# Nanobody side chains at a helical site on FliT

The helical surface of the bacterial flagellar protein FliT poses a mixed chemical problem. At this site, hydrophobic side chains lie among acidic and basic ones, so a binder has to cover nonpolar surface while accommodating the charges around it.

Target sequence: MQDQQQFEQLMLQYNQLKNGAEEIKRMIEIEDFDSAMTMLKSRESLFLSCKCMRKYLELTEEQEKELNVLLEELKSLELSNIELLQSGMKQVQMELKRSQQAEKIQQAYDFDESQRGSIINYSD

Starting nanobody: DVQLVESGGGLVQPGGSLRLSCVASGFTFQLFGKGWVRQAPGKGLEWVSYISLADDTEYADSVEGRFAISRDNAKNTLYLQMNRLKPEDTAVYYCAKEYLVWADDIEDSLDIAGQGTQVTVSS

In silico complex, binder last:
């Protein structure tokens, strides 16, 4: 049986996921949250493939230990990315809300200036 | 702070339908898988349904074909349409948020935060 080749393929796929997580981290660092989120969603099929392979492979104890080191690294990076992405997206939403509120105040001010012109004309 | 507010439960006859809603806040709704768990009187939590951030759905065998999970990202709301209800579906239903996006077991990855909504199926 070619279990060693299948294990090497599994490790390659998890390293591809890790490389993708590093790219997501870079997208977050430049505040490109839309691209980061799109990439998060696009990886689901690769995660499912890895999960399936793990269930059907009979890994040696040594292979399990090697895999678990990589999985812990990936988990740590994924959790960090999610936390930073949430914080960044929340900050963008808060800035958008402040901008919309400022525009609403300016529109109210512009309307008041128009009405003040009418009032001035009345005081004839 | 994560908040999950469930609603839509009630008393219904066998064969009836209910639609549960869960309004979420305190996290970015679209970034996480979400699901429903339930707790029958005197029993532990039982996984019911899951929807991933990519909209793939899964169901417990006991409810597959009868229940349908969905979400509305614009409203931060998760839904569970429950049809052909049976007395065995009687439980408090909780909305749950995935803690780890790619956990190996859906049941282990879902965290509840709300008070749940009671569904009672009785003649």
């Amino acid at each position: 049986m070619q279990d060693q080749q299948q294990f090497e393929q599994l490790m390659l796929q998890y390293n591809q996921l890790k490389n993708g997580a590093e790219e997501i981290k870079r997208m977050i660092e430049i505040e490109d949250f839309d691209s980061a989120m799109t990439m998060l969603k696009s990886r689901e099929s690769l995660f499912l493939s890895c999960k399936c392979m793990r269930k059907y492979l009979e890994l040696t104890e040594e292979q399990e230990k090697e895999l678990n080191v990589l999985l812990e690294e990936l988990k740590s990076l994924e959790l960090s990315n999610i936390e930073l992405l949430q914080s960044g997206m929340k900050q963008v939403q808060m800035e958008l809300k402040r901008s919309q509120q400022a525009e609403k105040i300016q529109q109210a001010y512009d309307f008041d200036e128009s009405q003040r012109g009418s009032i001035i004309n009345y005081s004839d | 702070d994560v908040q999950l507010v469930e609603s839509g439960g009630g008393l219904v006859q066998p064969g009836g339908s209910l639609r549960l809603s869960c309004v979420a806040s305190g996290f970015t709704f679209q970034l996480f898988g979400k699901g429903w768990v339930r707790q029958a009187p005197g029993k532990g939590l039982e996984w019911v349904s899951y929807i991933s951030l990519a909209d793939d759905t899964e169901y417990a065998d006991s409810v597959e074909g009868r229940f349908a999970i969905s979400r509305d990202n614009a409203k931060n709301t998760l839904y569970l349409q429950m049809n052909r209800l049976k007395p065995e579906d009687t439980a408090v239903y909780y909305c749950a948020k995935e803690y780890l996006v790619w956990a190996d077991d859906i049941e282990d990855s879902l965290d509840i935060a709300g008070q749940g909504t009671q569904v009672t199926v009785s003649s």

All structures and binding effects described here come from computation, not from measurement. Residues are numbered sequentially along each chain, with no antibody numbering scheme. Each round edits the best design so far, called the parent, and is compared with it.

## The CDR1 and CDR3 contacts

Round 1 combines F32L in CDR1 with W102Q in CDR3. The binder's Phe32 rests against target Ile82 and Gln86, and its Trp102 against target Phe47. Relative to the parent, the prediction is worse. No reliable pose emerges for the variant. Losing aromatic surface is a plausible cause, but neither edit can be blamed individually.

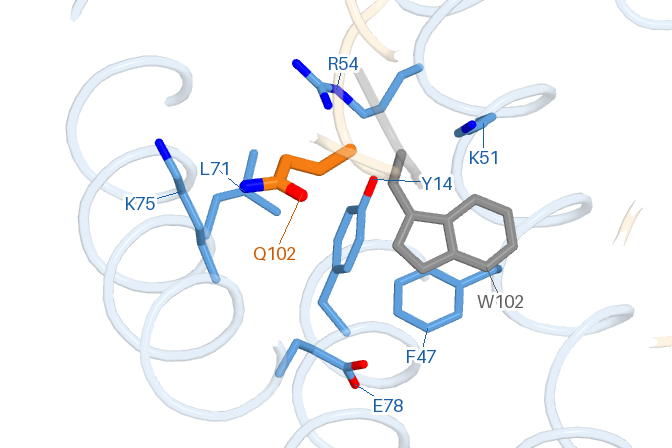
W102Q near target Phe47, Leu71 and Lys75, with the old side chain in gray, the new one in orange and target residues in blue. In every panel, a dashed line is a polar contact in that particular model; the text goes by what most predictions agree on, which may be fewer bonds.

Round 2 makes F27H, at a CDR1 residue that only grazes target Gln86. On evaluation, this binder is predicted to bind more weakly than the parent. Its placement is uncertain, and so small a contact hardly explains the loss. Phe27 may instead help hold the loop in shape.

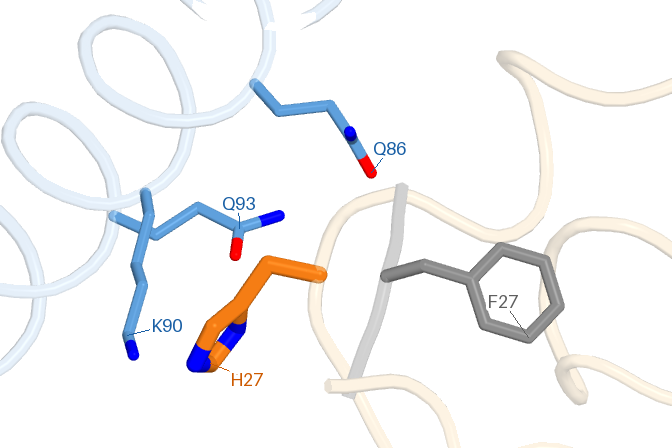
F27H, with the variant laid onto the parent's pose, beside target Gln86, Lys90 and Gln93.

Round 3 makes Q30F, where the binder's glutamine lies against target Met37. Once the edit is introduced, the nanobody becomes a weaker binder in the prediction. The new contacts cannot be assigned with confidence. Although phenylalanine often pairs well with methionine, a rigid ring may fit here less easily than a flexible glutamine.

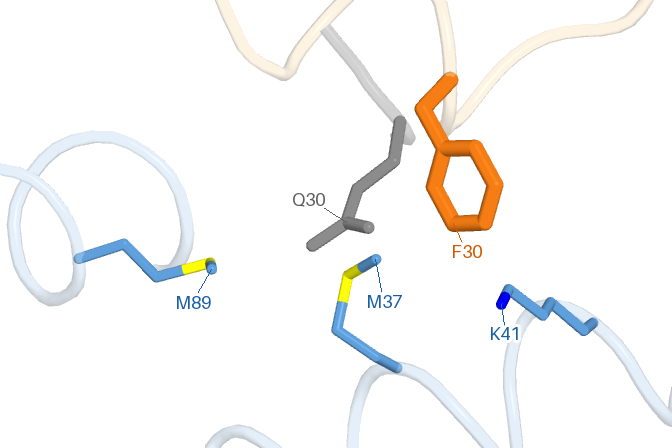
Q30F with target Met37, Lys41 and Met89.

## CDR2 and the helix around target Glu44

Round 4 makes D56Y in CDR2, where the binder's Asp56 sits close to target Glu44. This variant is expected to bind the target better, and it becomes the parent. Tyr56 lies against target Leu48. The edit probably relieves repulsion between carboxylates while adding nonpolar contact.

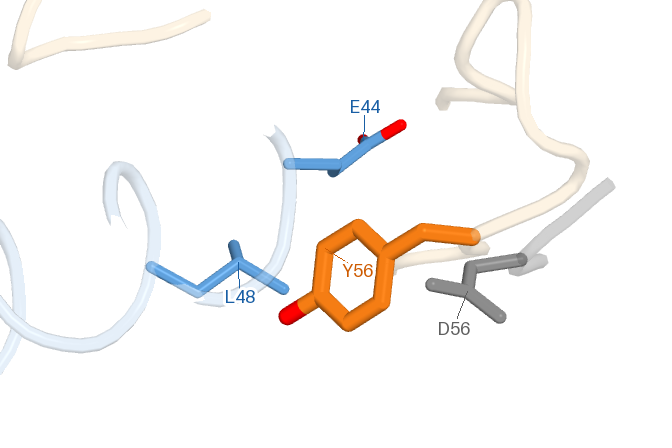
D56Y with target Glu44 and Leu48.

Round 5 makes L53R, replacing a leucine that contacts target Leu40 and Lys41. The computed effect on binding is roughly neutral, so the parent stays. Arg53 keeps the Leu40 contact and forms salt bridges with target Glu44 and Glu78, but it also approaches target Arg43. That repulsion, with the cost of stripping water from the charges, may cancel the gain.

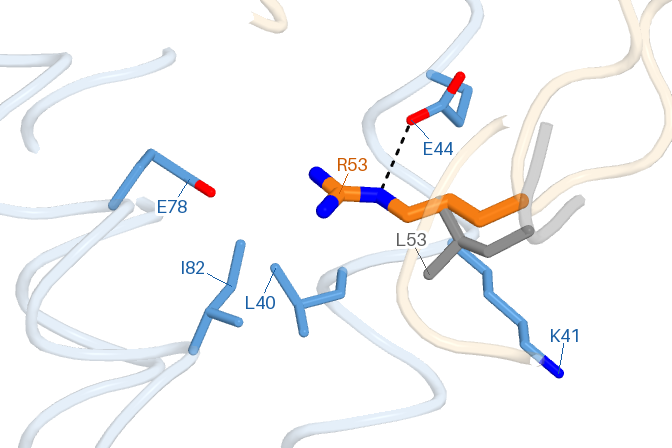
L53R among target Leu40, Lys41, Glu44, Glu78 and Ile82.

## CDR3 and CDR2, from contact to periphery

Round 6 makes Y99A, at a CDR3 tyrosine that just brushes target Leu79. Per the model, the edit probably leaves recognition intact, and it is not kept. Ala99 has no lasting target contact, while the binder's Gln30 picks up target Met89. The ring appears to contribute little to this interface.

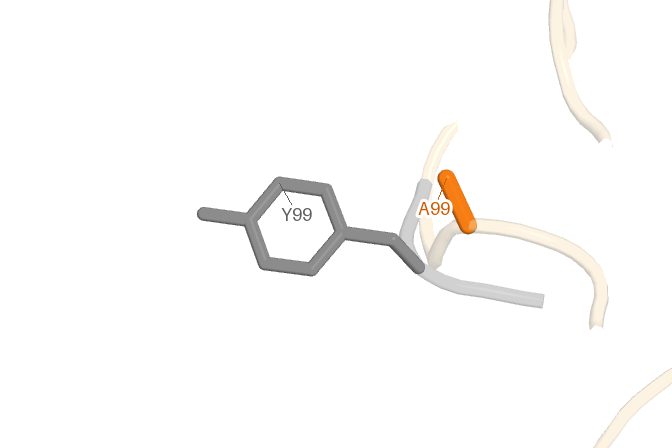
Y99A, with no target residue near enough to be drawn.

Round 7 pairs L53D with L100Q. The binder's Leu53 touches target Leu40 and Lys41, and its Leu100 touches target Leu79. Against the parent, predicted binding is far worse, and no dependable pose is found. Aspartate would bring negative charge near target Glu44, and both edits give up hydrophobic surface. Either could be responsible.

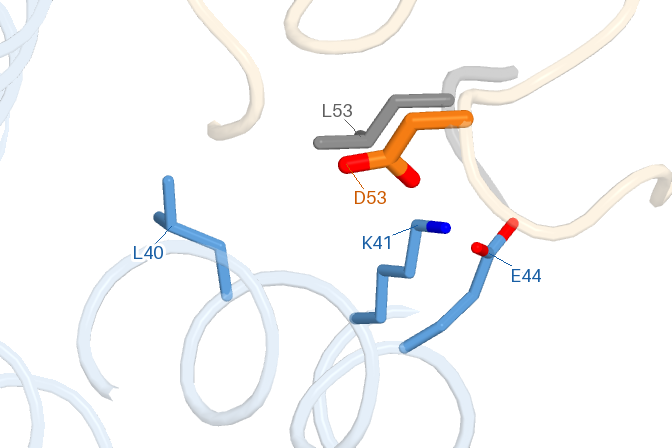
L53D with target Leu40, Lys41 and Glu44.

Round 8 makes E58D, shortening an acidic side chain at the edge of CDR2 that has no persistent target contact. This binder is predicted to bind about as strongly as the parent, which is retained. Asp58 also makes no stable contact, so keeping the charge at a peripheral position probably changes little.

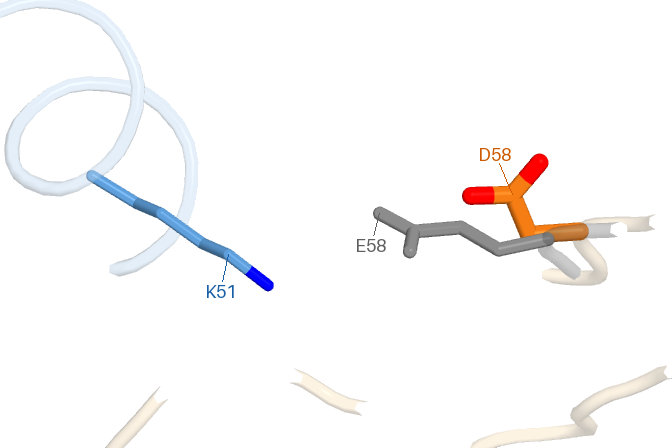
E58D with target Lys51.

## The patches around target Met89 and Phe47

Round 9 makes T28I in CDR1. Thr28 contacts target Met89 and has a backbone hydrogen bond to target Gln86. With isoleucine in place, the modelled binder becomes tighter, and the edit is carried forward. Ile28 preserves the hydrogen bond and fits against target Gln86, Met89 and Lys90, while the binder's Leu31 gains contact with target Ile82. The larger nonpolar side chain likely suits both the methionine and the carbon stretches of its polar neighbors.

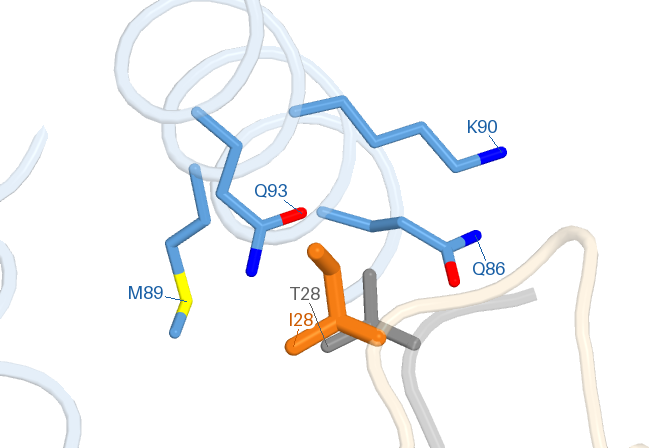
T28I with target Gln86, Met89, Lys90 and Gln93.

Round 10 combines L53R with W102L. In the parent, Leu53 meets target Leu40 and Lys41, and Trp102 meets target Phe47, Leu74 and Lys75. The upshot is a variant predicted to bind better, and both edits pass into the parent.

Arg53 lies along target Met37 and Leu40 and forms a salt bridge with Glu44, while Leu102 keeps the tryptophan's partners. The binder's Tyr56 adds contacts with target Glu44 and Ser45, and its Asp104 regains a salt bridge with target Arg54 seen in the starting design. The smaller leucine may let the loops settle more closely. L53R alone is about neutral in an earlier parent, but W102L is never tested alone, so the gain belongs to the pair.

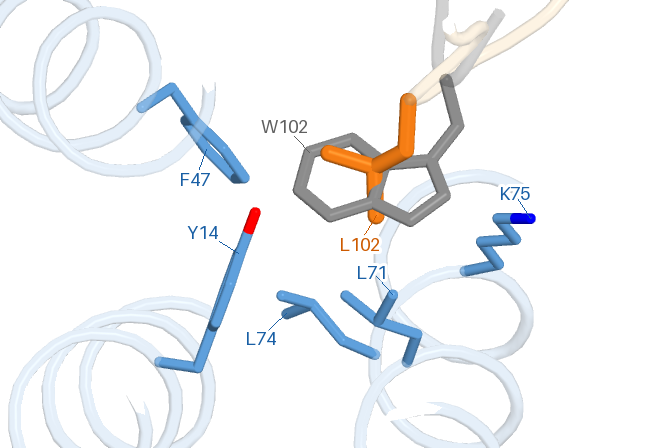
W102L among target Tyr14, Phe47, Leu71, Leu74 and Lys75.

## Side-chain size and charge across the CDRs

Round 11 makes R53Y and Y56D together. The binder's Arg53 pairs with target Glu44 and touches Met37 and Leu40, while its Tyr56 covers target Glu44, Ser45 and Leu48. The computed effect on binding is strongly unfavorable. The variant cannot be placed reliably. Removing a positive partner for Glu44 and restoring a nearby acid is a likely cause, though this round does not separate the edits.

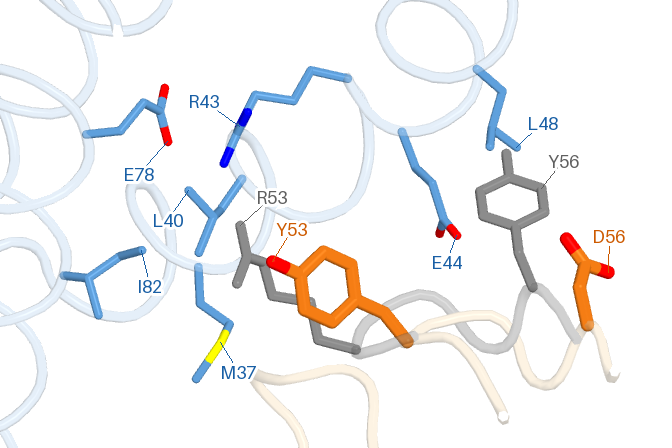
R53Y and Y56D with target Met37, Leu40, Arg43, Glu44 and Leu48.

Round 12 makes V101L in CDR3, where valine rests on target Lys75. According to the model, the edit probably impairs recognition. Leu101 contacts target Glu78 instead, and the binder's Leu102 loses target Leu74. The longer side chain may nudge the loop and unseat its neighbor.

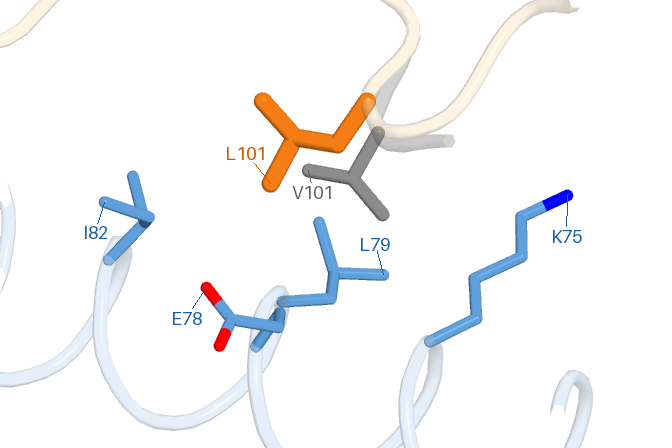
V101L with target Lys75, Glu78, Leu79 and Ile82.

Round 13 combines I28D and Q30Y. The binder's Ile28 sits against target Gln86, Met89 and Lys90, with a backbone hydrogen bond to Gln86, and its Gln30 touches target Met37 and Met89. Compared with the parent, the prediction is far worse, with no trustworthy pose. Aspartate would put a charge against Met89, and the ring at position 30 echoes Q30F. Both may contribute.

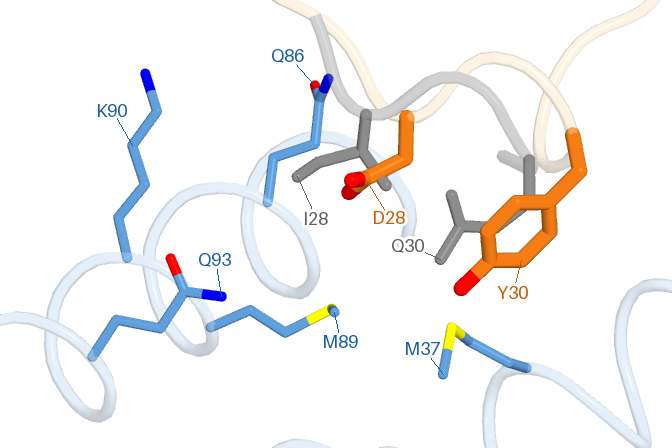
I28D and Q30Y with target Met37, Gln86, Met89, Lys90 and Gln93.

Round 14 pairs G26W with L102N. The binder's Gly26 makes a backbone hydrogen bond to target Lys90, and its Leu102 contacts target Phe47, Leu74 and Lys75. This binder is expected to bind far more weakly than the parent. Its bound geometry is unresolved. Tryptophan might distort a turn suited to glycine, and asparagine is a poor match for a hydrophobic patch, but their separate effects are unknown.

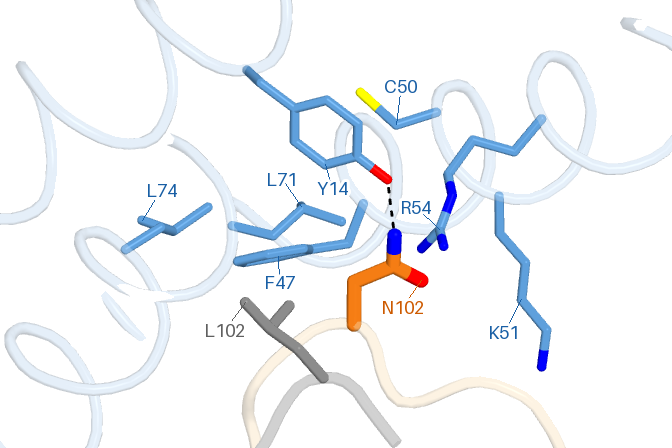
L102N near target Tyr14, Phe47, Leu71 and Leu74.

Round 15 makes Y56D alone, removing the ring that covers target Glu44, Ser45 and Leu48. Once aspartate is introduced, predicted binding becomes much weaker, and the parent stays. Asp56 only skims Glu44 and Leu48, and the binder's Ser52 loses its hydrogen bond to Glu44. Lost packing and an acid facing an acid are the likely reasons, consistent with round 4. This edit could account for round 11 by itself, which leaves the effect of R53Y open.

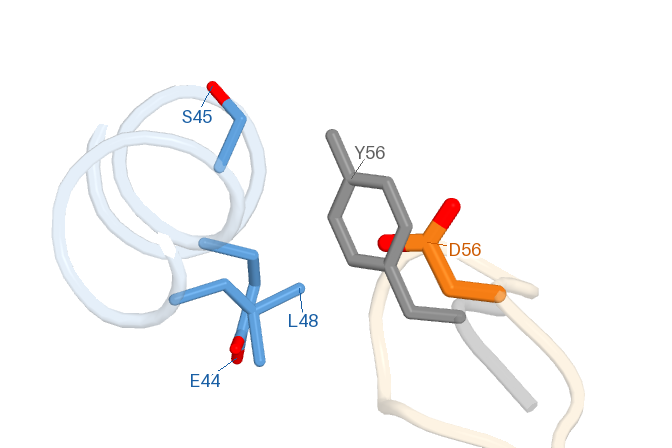
Y56D with target Glu44, Ser45 and Leu48.

## The whole interface

The best design overall is the round 10 variant, carrying T28I, L53R, D56Y and W102L. It is predicted to bind far better than the start, with moderate confidence in the modelled interface.

Final sequence: DVQLVESGGGLVQPGGSLRLSCVASGFIFQLFGKGWVRQAPGKGLEWVSYISRADYTEYADSVEGRFAISRDNAKNTLYLQMNRLKPEDTAVYYCAKEYLVLADDIEDSLDIAGQGTQVTVSS

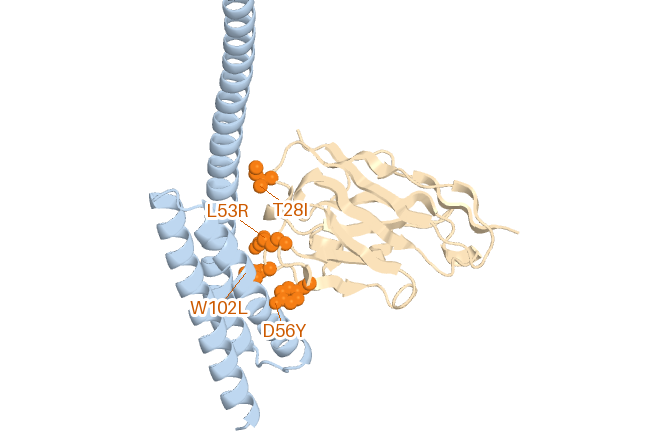
The final complex, with the target in pale blue, the binder in pale orange and side chains that differ from the start as orange spheres.

In CDR1, the predictions favor a nonpolar isoleucine at position 28, against target Gln86, Met89 and Lys90. The binder's Leu31 and Phe32 cover the surface around target Ile82, and the backbones of Gly26 and Ile28 supply hydrogen bonds. Phenylalanine is preferred to histidine at position 27, and glutamine to phenylalanine at 30.

In CDR2, they favor side chains that complement target Glu44: a hydrogen-bonding Ser52, a Tyr56 that also reaches target Leu48, and a positive Arg53 when accompanied by Leu102. In CDR3, they favor a compact Val101, a hydrophobic residue at 102 facing target Phe47 and Leu74, and Asp104 opposite target Arg54. Binder positions 58 and 99 tolerate the edits tried.

The clearest thing to avoid is aspartate at binder position 56. Acids at 28 or 53 and polar amides at 102 also look unfavorable, although that evidence comes only from paired edits.